Scientist: A tyrosine on a helix stands out at this site, among loops rich in charged residues. The target is a DUF3885 domain-containing protein from Listeriaceae, and the binder is a nanobody, numbered sequentially along its chain.

Target sequence: MSKSFETYFSHNFGKLQLEPPLFYHAPVGIRFELGDPAEMDEEIYFKRVNYRAKRLFQEIFEPSDLIYLVVDKDTDSIRRYLKNKNLKYSLSMDSNSRIILKCKIEDLRCIRMLQAILNVDLIRKPRLRGQCWFINTRTNIIFHAYDDRGLDIVGNEASLLRSLYTQYQDWILDYDRAQIDHYFIE

Starting nanobody: QVQLQESGGGLVQPGGSLRLSCAASGSPFFRLTLGWYRQDPGKGRELVALIDSAGDIDYAGSVKGRFTISRDNAKNTVYLEMSSLKPEDTAVYYCNAIRRGANPGEDDFWGQGTQVTVSS

Predicted complex (target, then binder):
Amino acid sequence: MSKSFETYFSHNFGKLQLEPPLFYHAPVGIRFELGDPAEMDEEIYFKRVNYRAKRLFQEIFEPSDLIYLVVDKDTDSIRRYLKNKNLKYSLSMDSNSRIILKCKIEDLRCIRMLQAILNVDLIRKPRLRGQCWFINTRTNIIFHAYDDRGLDIVGNEASLLRSLYTQYQDWILDYDRAQIDHYFIE
Amino acid sequence: QVQLQESGGGLVQPGGSLRLSCAASGSPFFRLTLGWYRQDPGKGRELVALIDSAGDIDYAGSVKGRFTISRDNAKNTVYLEMSSLKPEDTAVYYCNAIRRGANPGEDDFWGQGTQVTVSS
């Protein structure tokens, strides 16, 4: 059983539930819009989705970062995205039966994995259906991409997200802008 | 505002075939879930077939094997190919589109309907 993950997570996030949409459950977070809901050109649409998601992922993860990758029950296999097929994993101790992998970012084909997550509601392959949470243990930041429409980046302290908030203002989901601004404007 | 424009309904003999078409505009077509519903007078609309933005398809049991839904994202059009038509397939057929944004909730849009009549 994954006692080290549950101790880590409880200490840093309390009783936070890893549930979509993660933003509404987290102490502090930012919701980002990926796909342009008005973009009629499918290729231009895909380019923006992939560009924004990749850029945001690279803002919060470095190759040597130690993470927990949490894979929800009924999620498609992540085996094709593991560079080392012998990485050990555990199951969550709760009733969710989640796979918990502790690894470095560089142990994963992260950009390919991210693209597969973004494809789930599109006519593109491959797809990775289900939910995957990338949790940076250095910064206590959680990255959760739903699909091509958006992603959440959450944490336990606003100071670690402030640079992201400042640099990517134009990408913040308008629907939740007021709540997000409240976390960062004094 | 999604706008849906149906065509292809009409009168056909039992065992015959029809092709319904529905052209969509006003929203990115490739992100829509598209469907066909039908309605008898005095009843609610019944799902016939659904095709989502990923191309995954679901059919009502009563039409499976006889009807085929497809989409052409280049033409912003969803089709219903109906074969082996029966008198009980007689109904008004409605095109449906569902739009899901990043915000909570879904928006449903409906065409005006096209009559299909299966009769000798």
């Amino acid at each position: 059983m994954s006692k080290s993950f549950e101790t880590y997570f409880s200490h840093n996030f309390g009783k936070l539930q890893l549930e979509p949409p993660l933003f509404y459950h987290a102490p502090v977070g930012i919701r980002f819009e990926l796909g342009d809901p008005a973009e009629m050109d499918e290729e231009i649409y895909f380019k923006r989705v992939n560009y924004r998601a990749k850029r945001l992922f690279q803002e919060i993860f470095e190759p040597s970062d130690l993470i927990y990758l949490v894979v929800d029950k009924d999620t498609d296999s992540i085996r094709r995205y593991l560079k080392n097929k012998n990485l050990k994993y555990s199951l969550s101790m709760d009733s969710n039966s989640r796979i918990i992998l502790k690894c470095k970012i560089e142990d994963l084909r992260c950009i390919r994995m991210l693209q597969a997550i973004l494809n789930v509601d599109l006519i593109r392959k491959p797809r990775l259906r289900g939910q995957c949470w990338f949790i940076n243990t250095r910064t206590n930041i959680i990255f959760h991409a739903y699909d091509d429409r958006g992603l959440d980046i959450v944490g336990n302290e606003a100071s670690l997200l402030r640079s992201l908030y400042t640099q990517y203002q134009d990408w913040i989901l308008d629907y939740d802008r007021a709540q997000i601004d409240h976390y960062f404007i004094e | 505002q999604v706008q849906l424009q149906e065509s292809g309904g009409g009168l056909v003999q039992p065992g015959g075939s029809l092709r319904l078409s529905c052209a969509a505009s006003g929203s990115p077509f490739f992100r829509l879930t598209l469907g066909w519903y039908r309605q008898d007078p005095g009843k609610g609309r019944e799902l016939v077939a659904l095709i989502d933005s990923a191309g995954d398809i679901d059919y009502a049991g009563s039409v499976k094997g006889r009807f085929t839904i497809s989409r052409d994202n280049a033409k912003n059009t969803v089709y219903l190919e109906m074969s082996s038509l029966k008198p009980e397939d007689t109904a008004v057929y409605y095109c449906n589109a569902i739009r899901r944004g990043a915000n909570p909730g879904e928006d449903d849009f409906w065409g005006q309907g096209t009559q299909v009549t299966v009769s000798s």

How do they meet?

Colleague: Every structure and outcome here is computed, with no experimental measurement behind it. In the binder's CDR1, Pro28 lies along the target loop from Pro37 to Met40, Phe30 rests on the target's helical Glu42 and Tyr45, and Arg31 reaches target Asp148. CDR2 meets target Asp121 and Arg127, while CDR3 covers target Arg149, Leu173 and Tyr175.

Scientist: Is the candidate with R31K and S53T a stronger binder than the starting design?

Colleague: No, it is predicted to be far weaker. Binder Lys31 keeps the salt bridge to target Asp148 and the contact with Tyr45, but loses arginine's hydrogen bond to the Asp121 backbone. Binder Thr53 bonds to that backbone just as serine does. Binder Pro28 also slips off target Pro37. The lost contacts may explain the drop, though neither mutation can take the blame yet.

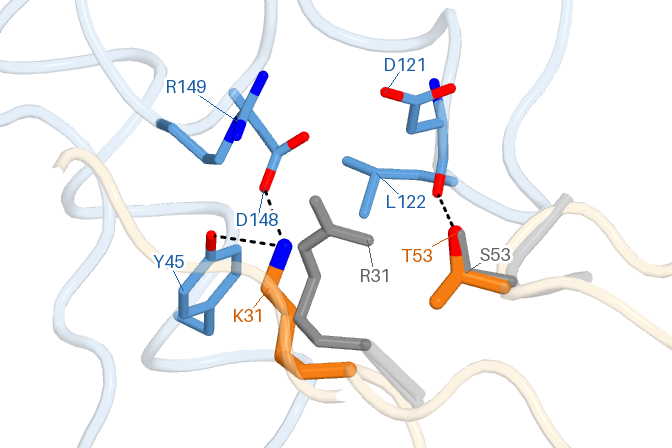
R31K and S53T near target Tyr45, Asp121 and Asp148, with old side chains gray, new ones orange and target residues blue. Throughout, dashed lines are the polar contacts of just the one model drawn; the text counts only contacts that most of the models share.

Scientist: What is the expected outcome of G26R, P28F, F30V and G55N?

Colleague: Binding is likely much impaired, with no reliable placement on the target. Binder Pro28 and Phe30 normally supply much of CDR1's contact, whereas Gly26 has no steady partner and Gly55 only grazes target Ile123. Reshaping CDR1 may be the problem, but the mutations can't be separated.

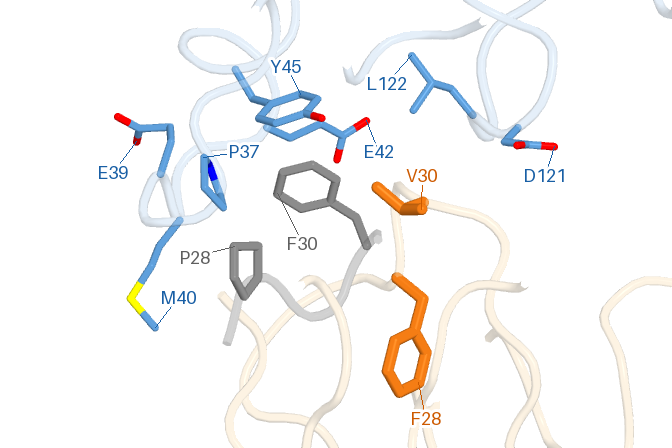
F30V and P28F with target Pro37, Met40, Glu42 and Tyr45.

Scientist: How does binding shift, if at all, with P28G and R100K?

Colleague: The prediction hardly shifts, so the starting design remains the current lead. Binder Gly28 gives up most of proline's contact with the target loop, but binder Ser27 gains a hydrogen bond to the Pro37 backbone, which may compensate. In CDR3, Lys100 keeps arginine's hydrogen bond to target Arg149, made through the binder's backbone.

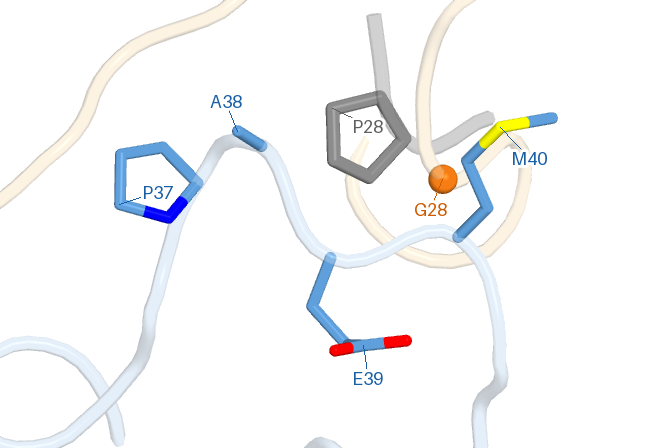
P28G beside target Pro37, Ala38, Glu39 and Met40.

Scientist: Should F30M, S53I, R100K and P104A go into affinity maturation?

Colleague: No, the set is predicted to undermine binding severely, and the complex becomes uncertain. It removes the binder's Phe30 ring from target Tyr45, the Ser53 hydroxyl from beside Asp121, and the Pro104 ring from Tyr175. Any of those could matter. R100K, tolerated in the previous candidate, is a less likely cause.

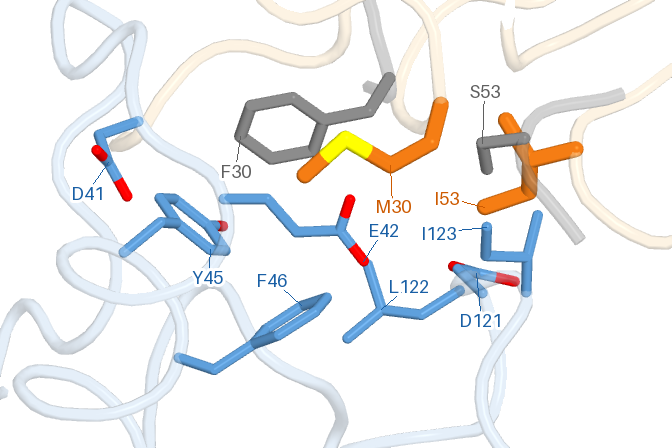
F30M and S53I near target Glu42, Tyr45 and Asp121.

Scientist: In what direction, if any, would R31K alone move binding?

Colleague: Downward, by prediction, though less steeply than when paired with S53T. Binder Lys31 still reaches target Asp148 and Tyr45, but again misses the Asp121 backbone. Arginine's broad guanidinium group can serve several partners at once, and lysine's single amino group seems unable to replace it in this setting.

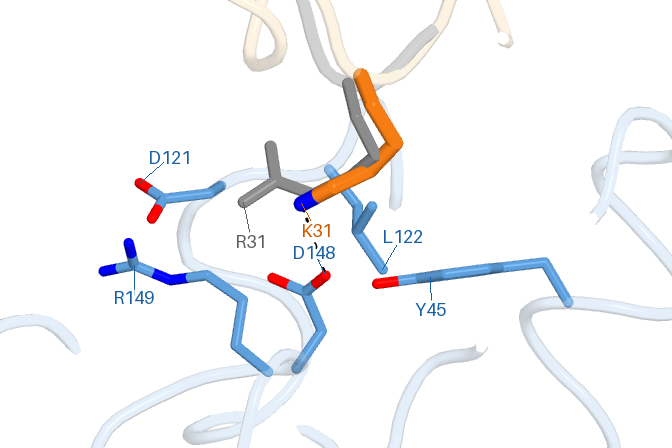
R31K among target Tyr45, Asp121, Asp148 and Arg149.

Scientist: Does F30L give a stronger binder than the current lead?

Colleague: No, a far weaker one is predicted, with no dependable binding mode. Binder Phe30 lies against target Glu42 and Tyr45. Leucine is also hydrophobic, but smaller and not flat, so I infer that this helix wants the broad face of an aromatic ring. That also fits the valine and methionine candidates.

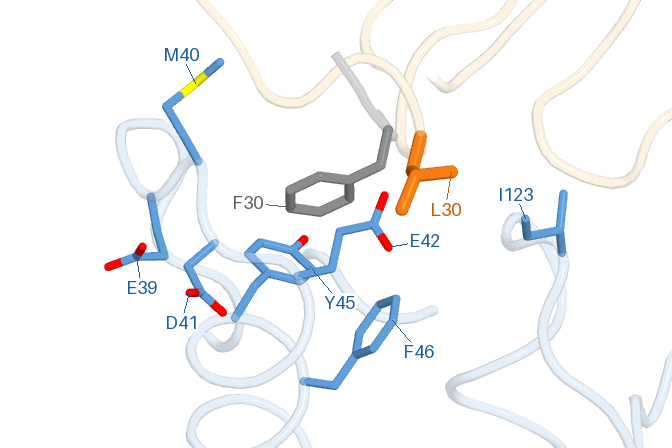
F30L with target Glu42, Tyr45 and Phe46.

Scientist: What should we expect from F30N with N103L?

Colleague: Binding is likely greatly impaired, and the nanobody finds no convincing position. A small polar amide replaces the binder's ring at target Tyr45, while leucine replaces the asparagine against target Tyr175. Losing Phe30 could be enough, so this says little about Leu103.

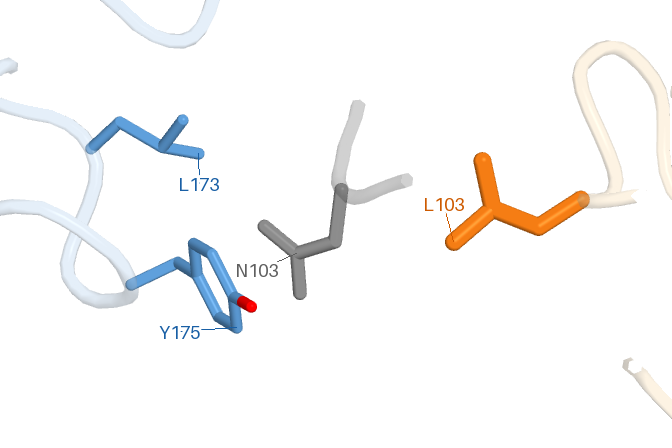
N103L, laid onto the earlier design's pose, near target Leu173 and Tyr175.

Scientist: Can you tell me how binding shifts with G101Y?

Colleague: It shifts upward in the prediction, and this becomes the current lead. Gly101 in CDR3 only brushes target Arg149, whereas tyrosine reaches across to target Pro37. Aromatic rings sit well against proline, which plausibly explains the gain. Binder Arg31 also picks up contact with target Leu122.

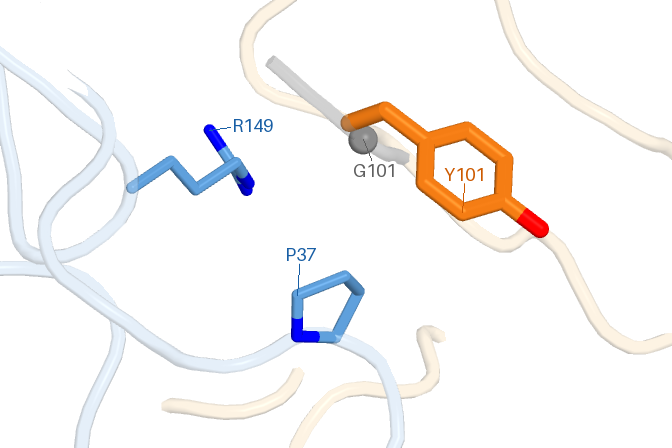
G101Y with target Pro37 and Arg149.

Scientist: Do P28E and N103I belong in the maturation round?

Colleague: No, they are expected to damage binding badly, leaving no trustworthy pose. Binder Glu28 would bring negative charge to the loop holding target Glu39, and Ile103 would put a branched side chain where asparagine meets target Tyr175. Charge repulsion is plausible, but neither mutation is isolated.

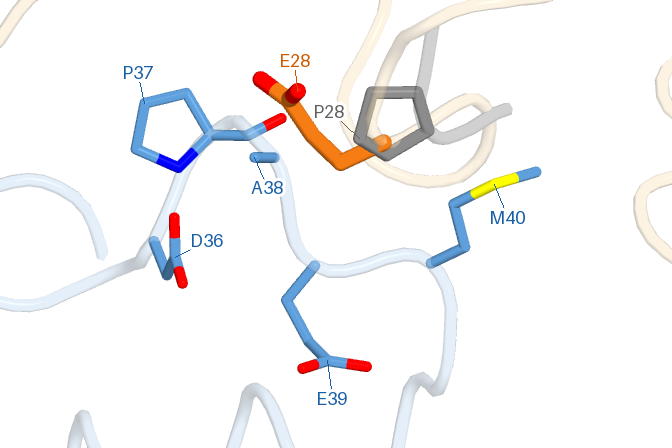
P28E beside target Asp36, Pro37, Glu39 and Met40.

Scientist: Which way would S27V, R31I, R100E and A102Q move binding?

Colleague: Sharply downward, the prediction says, with no settled arrangement. Binder Ile31 can't form arginine's salt bridge to target Asp148 or its hydrogen bonds to Tyr45 and Asp121. Gln102 adds bulk where alanine fits against target Arg149 and Leu173. Binder Ser27 and Arg100 have only slight contact to lose, so the other mutations look more suspect, though that is inference.

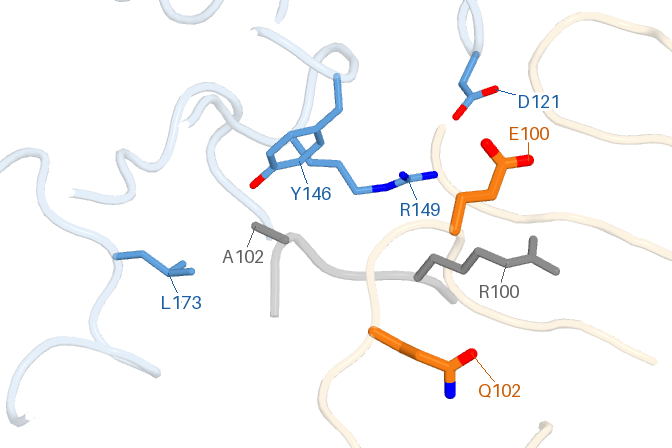
A102Q and R100E, laid onto the earlier design's pose, near target Asp121, Arg149 and Leu173.

Scientist: Is the candidate with R31K, S53T, N103S and G105T stronger than the current lead?

Colleague: Yes, it is predicted to be stronger, and the whole set is carried forward. Binder Lys31 keeps target Asp148 and stays against Tyr45, but loses the hydrogen bonds to Tyr45 and Asp121 and the Leu122 contact. Thr53 retains its bond to the Asp121 backbone. In CDR3, Ser103 still rests on target Tyr175, and Thr105 now skims it.

Those contacts don't explain the gain. R31K with S53T fares badly in the starting design, so their effect may depend on Tyr101, or the new CDR3 mutations may outweigh their cost.

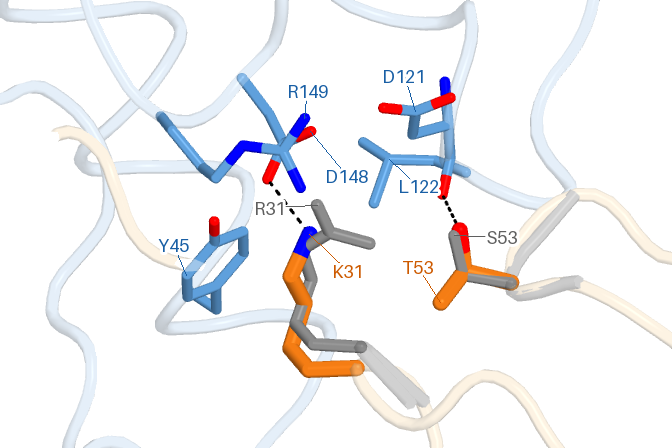
R31K and S53T with target Tyr45, Asp121, Leu122 and Asp148.

Scientist: What is the expected result of R99K and D108S?

Colleague: Binding is likely improved, making this the current lead. In CDR3, Lys99 lies against target Pro37 and hydrogen-bonds to its backbone, just as arginine does. Neither aspartate nor serine at binder position 108 has a steady target contact. Binder Pro28 picks up target Ala38, hinting at a subtle repositioning, but the cause is unclear.

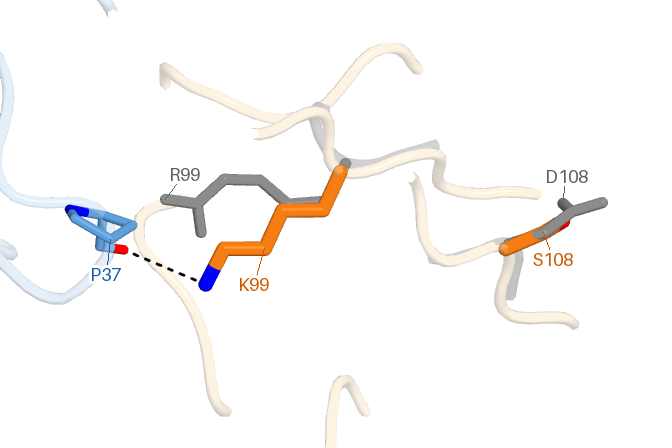
R99K and D108S with target Pro37.

Scientist: How does A102K shift binding, if it does?

Colleague: It shifts far downward in the prediction. Binder Ala102 sits against target Arg149 and Leu173. Lysine extends further, touching Tyr146, Gly150 and Leu151 and forming a salt bridge with Asp152, but it also comes close to the target's own Arg31. Repulsion and the cost of burying a charge probably outweigh the extra contacts.

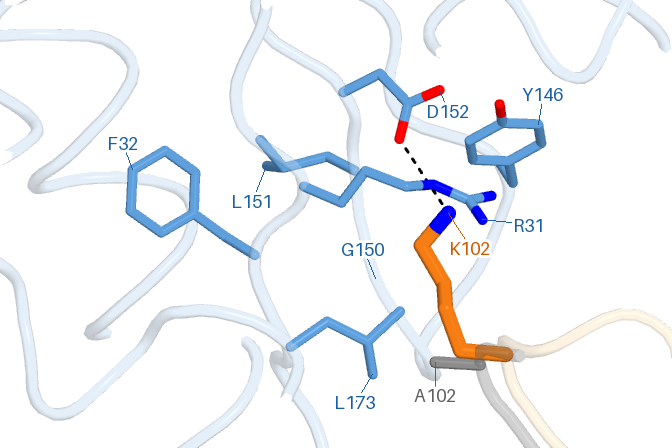
A102K among target Arg31, Tyr146, Asp152 and Leu173.

Scientist: Should T53Y, Y101L, A102Y and P104V go into maturation?

Colleague: No, they are predicted to weaken binding greatly, and the docking becomes unreliable. Large rings replace the binder's small residues at target Asp121 and Leu173, while Pro37 and Tyr175 lose their partners Tyr101 and Pro104. Crowding at position 102 would fit the lysine and glutamine candidates, but no single cause is established.

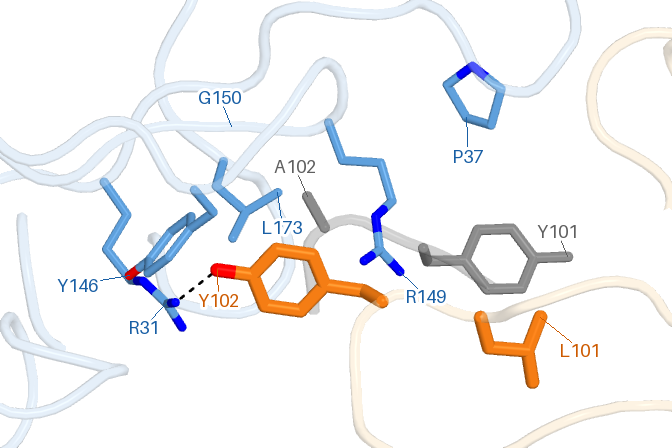
A102Y and Y101L near target Arg31, Pro37, Arg149 and Leu173.

Scientist: In what direction would Y101N take binding?

Colleague: Steeply downward, as modelled. Binder Asn101 leaves target Pro37 and makes a backbone hydrogen bond to Arg149. Binder Lys99 loses its hold on Pro37 too. Ser103 gains a backbone bond to the target's Arg31 and Thr105 settles against Tyr175, evidently without making up the loss. The tyrosine ring seems to hold this side of CDR3 against the proline.

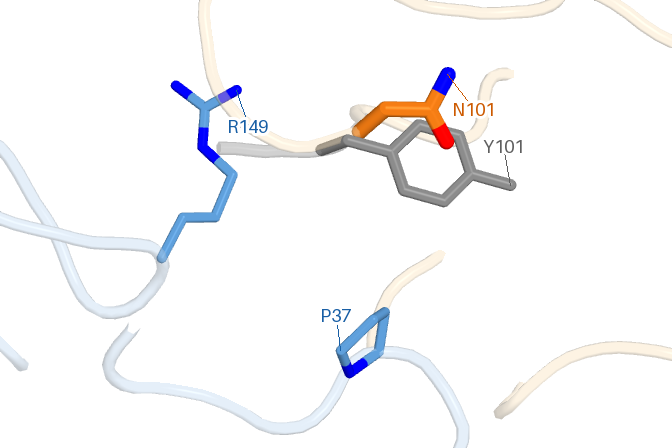
Y101N with target Pro37 and Arg149.

Scientist: Does R100K by itself make a stronger binder?

Colleague: No, it is predicted to be equivalent, and the current lead keeps arginine. Binder Lys100 lies more fully against target Arg149, which arginine only grazes, with no evident benefit. Either long, basic side chain seems acceptable here.

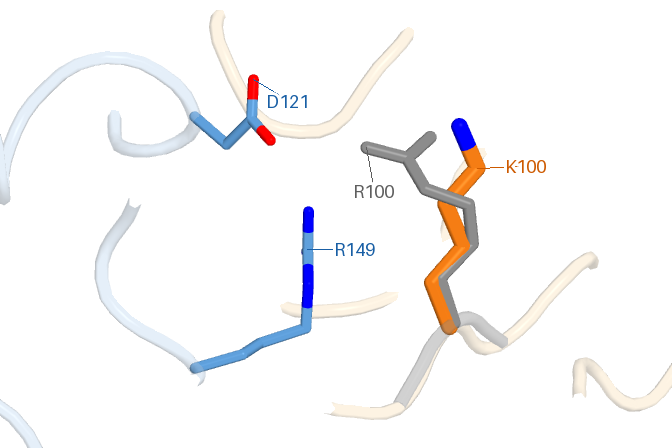
R100K near target Asp121 and Arg149.

Scientist: What do you expect from F30N, K99Y, R100T and Y101W?

Colleague: Binding is likely heavily impaired, with no credible complex. The binder loses Phe30 from target Asp41, Glu42 and Tyr45, both of its CDR3 contacts with target Pro37 are altered, and Thr100 replaces a residue that has little contact. Removing Phe30 may suffice, so tryptophan at 101 can't be judged separately.

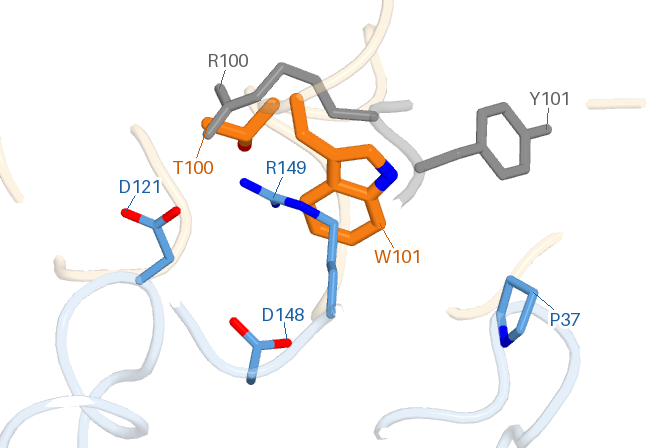
Y101W and R100T, laid onto the earlier design's pose, near target Pro37, Asp148 and Arg149.

Scientist: Which design comes out best overall?

Colleague: The one carrying R31K, S53T, R99K, G101Y, N103S, G105T and D108S. It is predicted to bind far better than the starting nanobody, with a confidently modelled interface.

Final sequence: QVQLQESGGGLVQPGGSLRLSCAASGSPFFKLTLGWYRQDPGKGRELVALIDTAGDIDYAGSVKGRFTISRDNAKNTVYLEMSSLKPEDTAVYYCNAIKRYASPTEDSFWGQGTQVTVSS

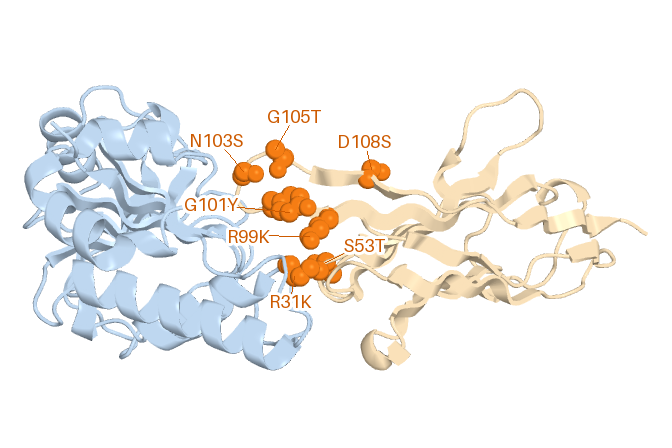
The whole final complex, with the target pale blue, the binder pale orange and side chains that differ from the start as orange spheres.

Scientist: So what does this target want from a binder?

Colleague: The predictions most clearly favor two aromatic side chains: binder Phe30 against the helix bearing target Glu42 and Tyr45, and binder Tyr101 against target Pro37, joined there by Lys99. Binder position 31 pairs a positive charge with target Asp148. Arginine does better in the starting design, although the best design carries lysine.

In CDR2, the favored designs keep a small hydroxyl residue at 53 for the target's Asp121 backbone. The best also has binder Ala54 bonding through its backbone to target Arg127, and binder Asp56 paired with target Arg129. In CDR3, compact residues fit, with Ala102 against target Arg149 and Leu173, and Ser103 and Pro104 against Tyr175. Position 100 accepts arginine or lysine.

The predictions argue against giving up either aromatic ring or putting a long, positive side chain at 102. Bulk at 53, bulk or negative charge at 28, and branched hydrophobic residues at 103 also look risky, though they appear only alongside other mutations.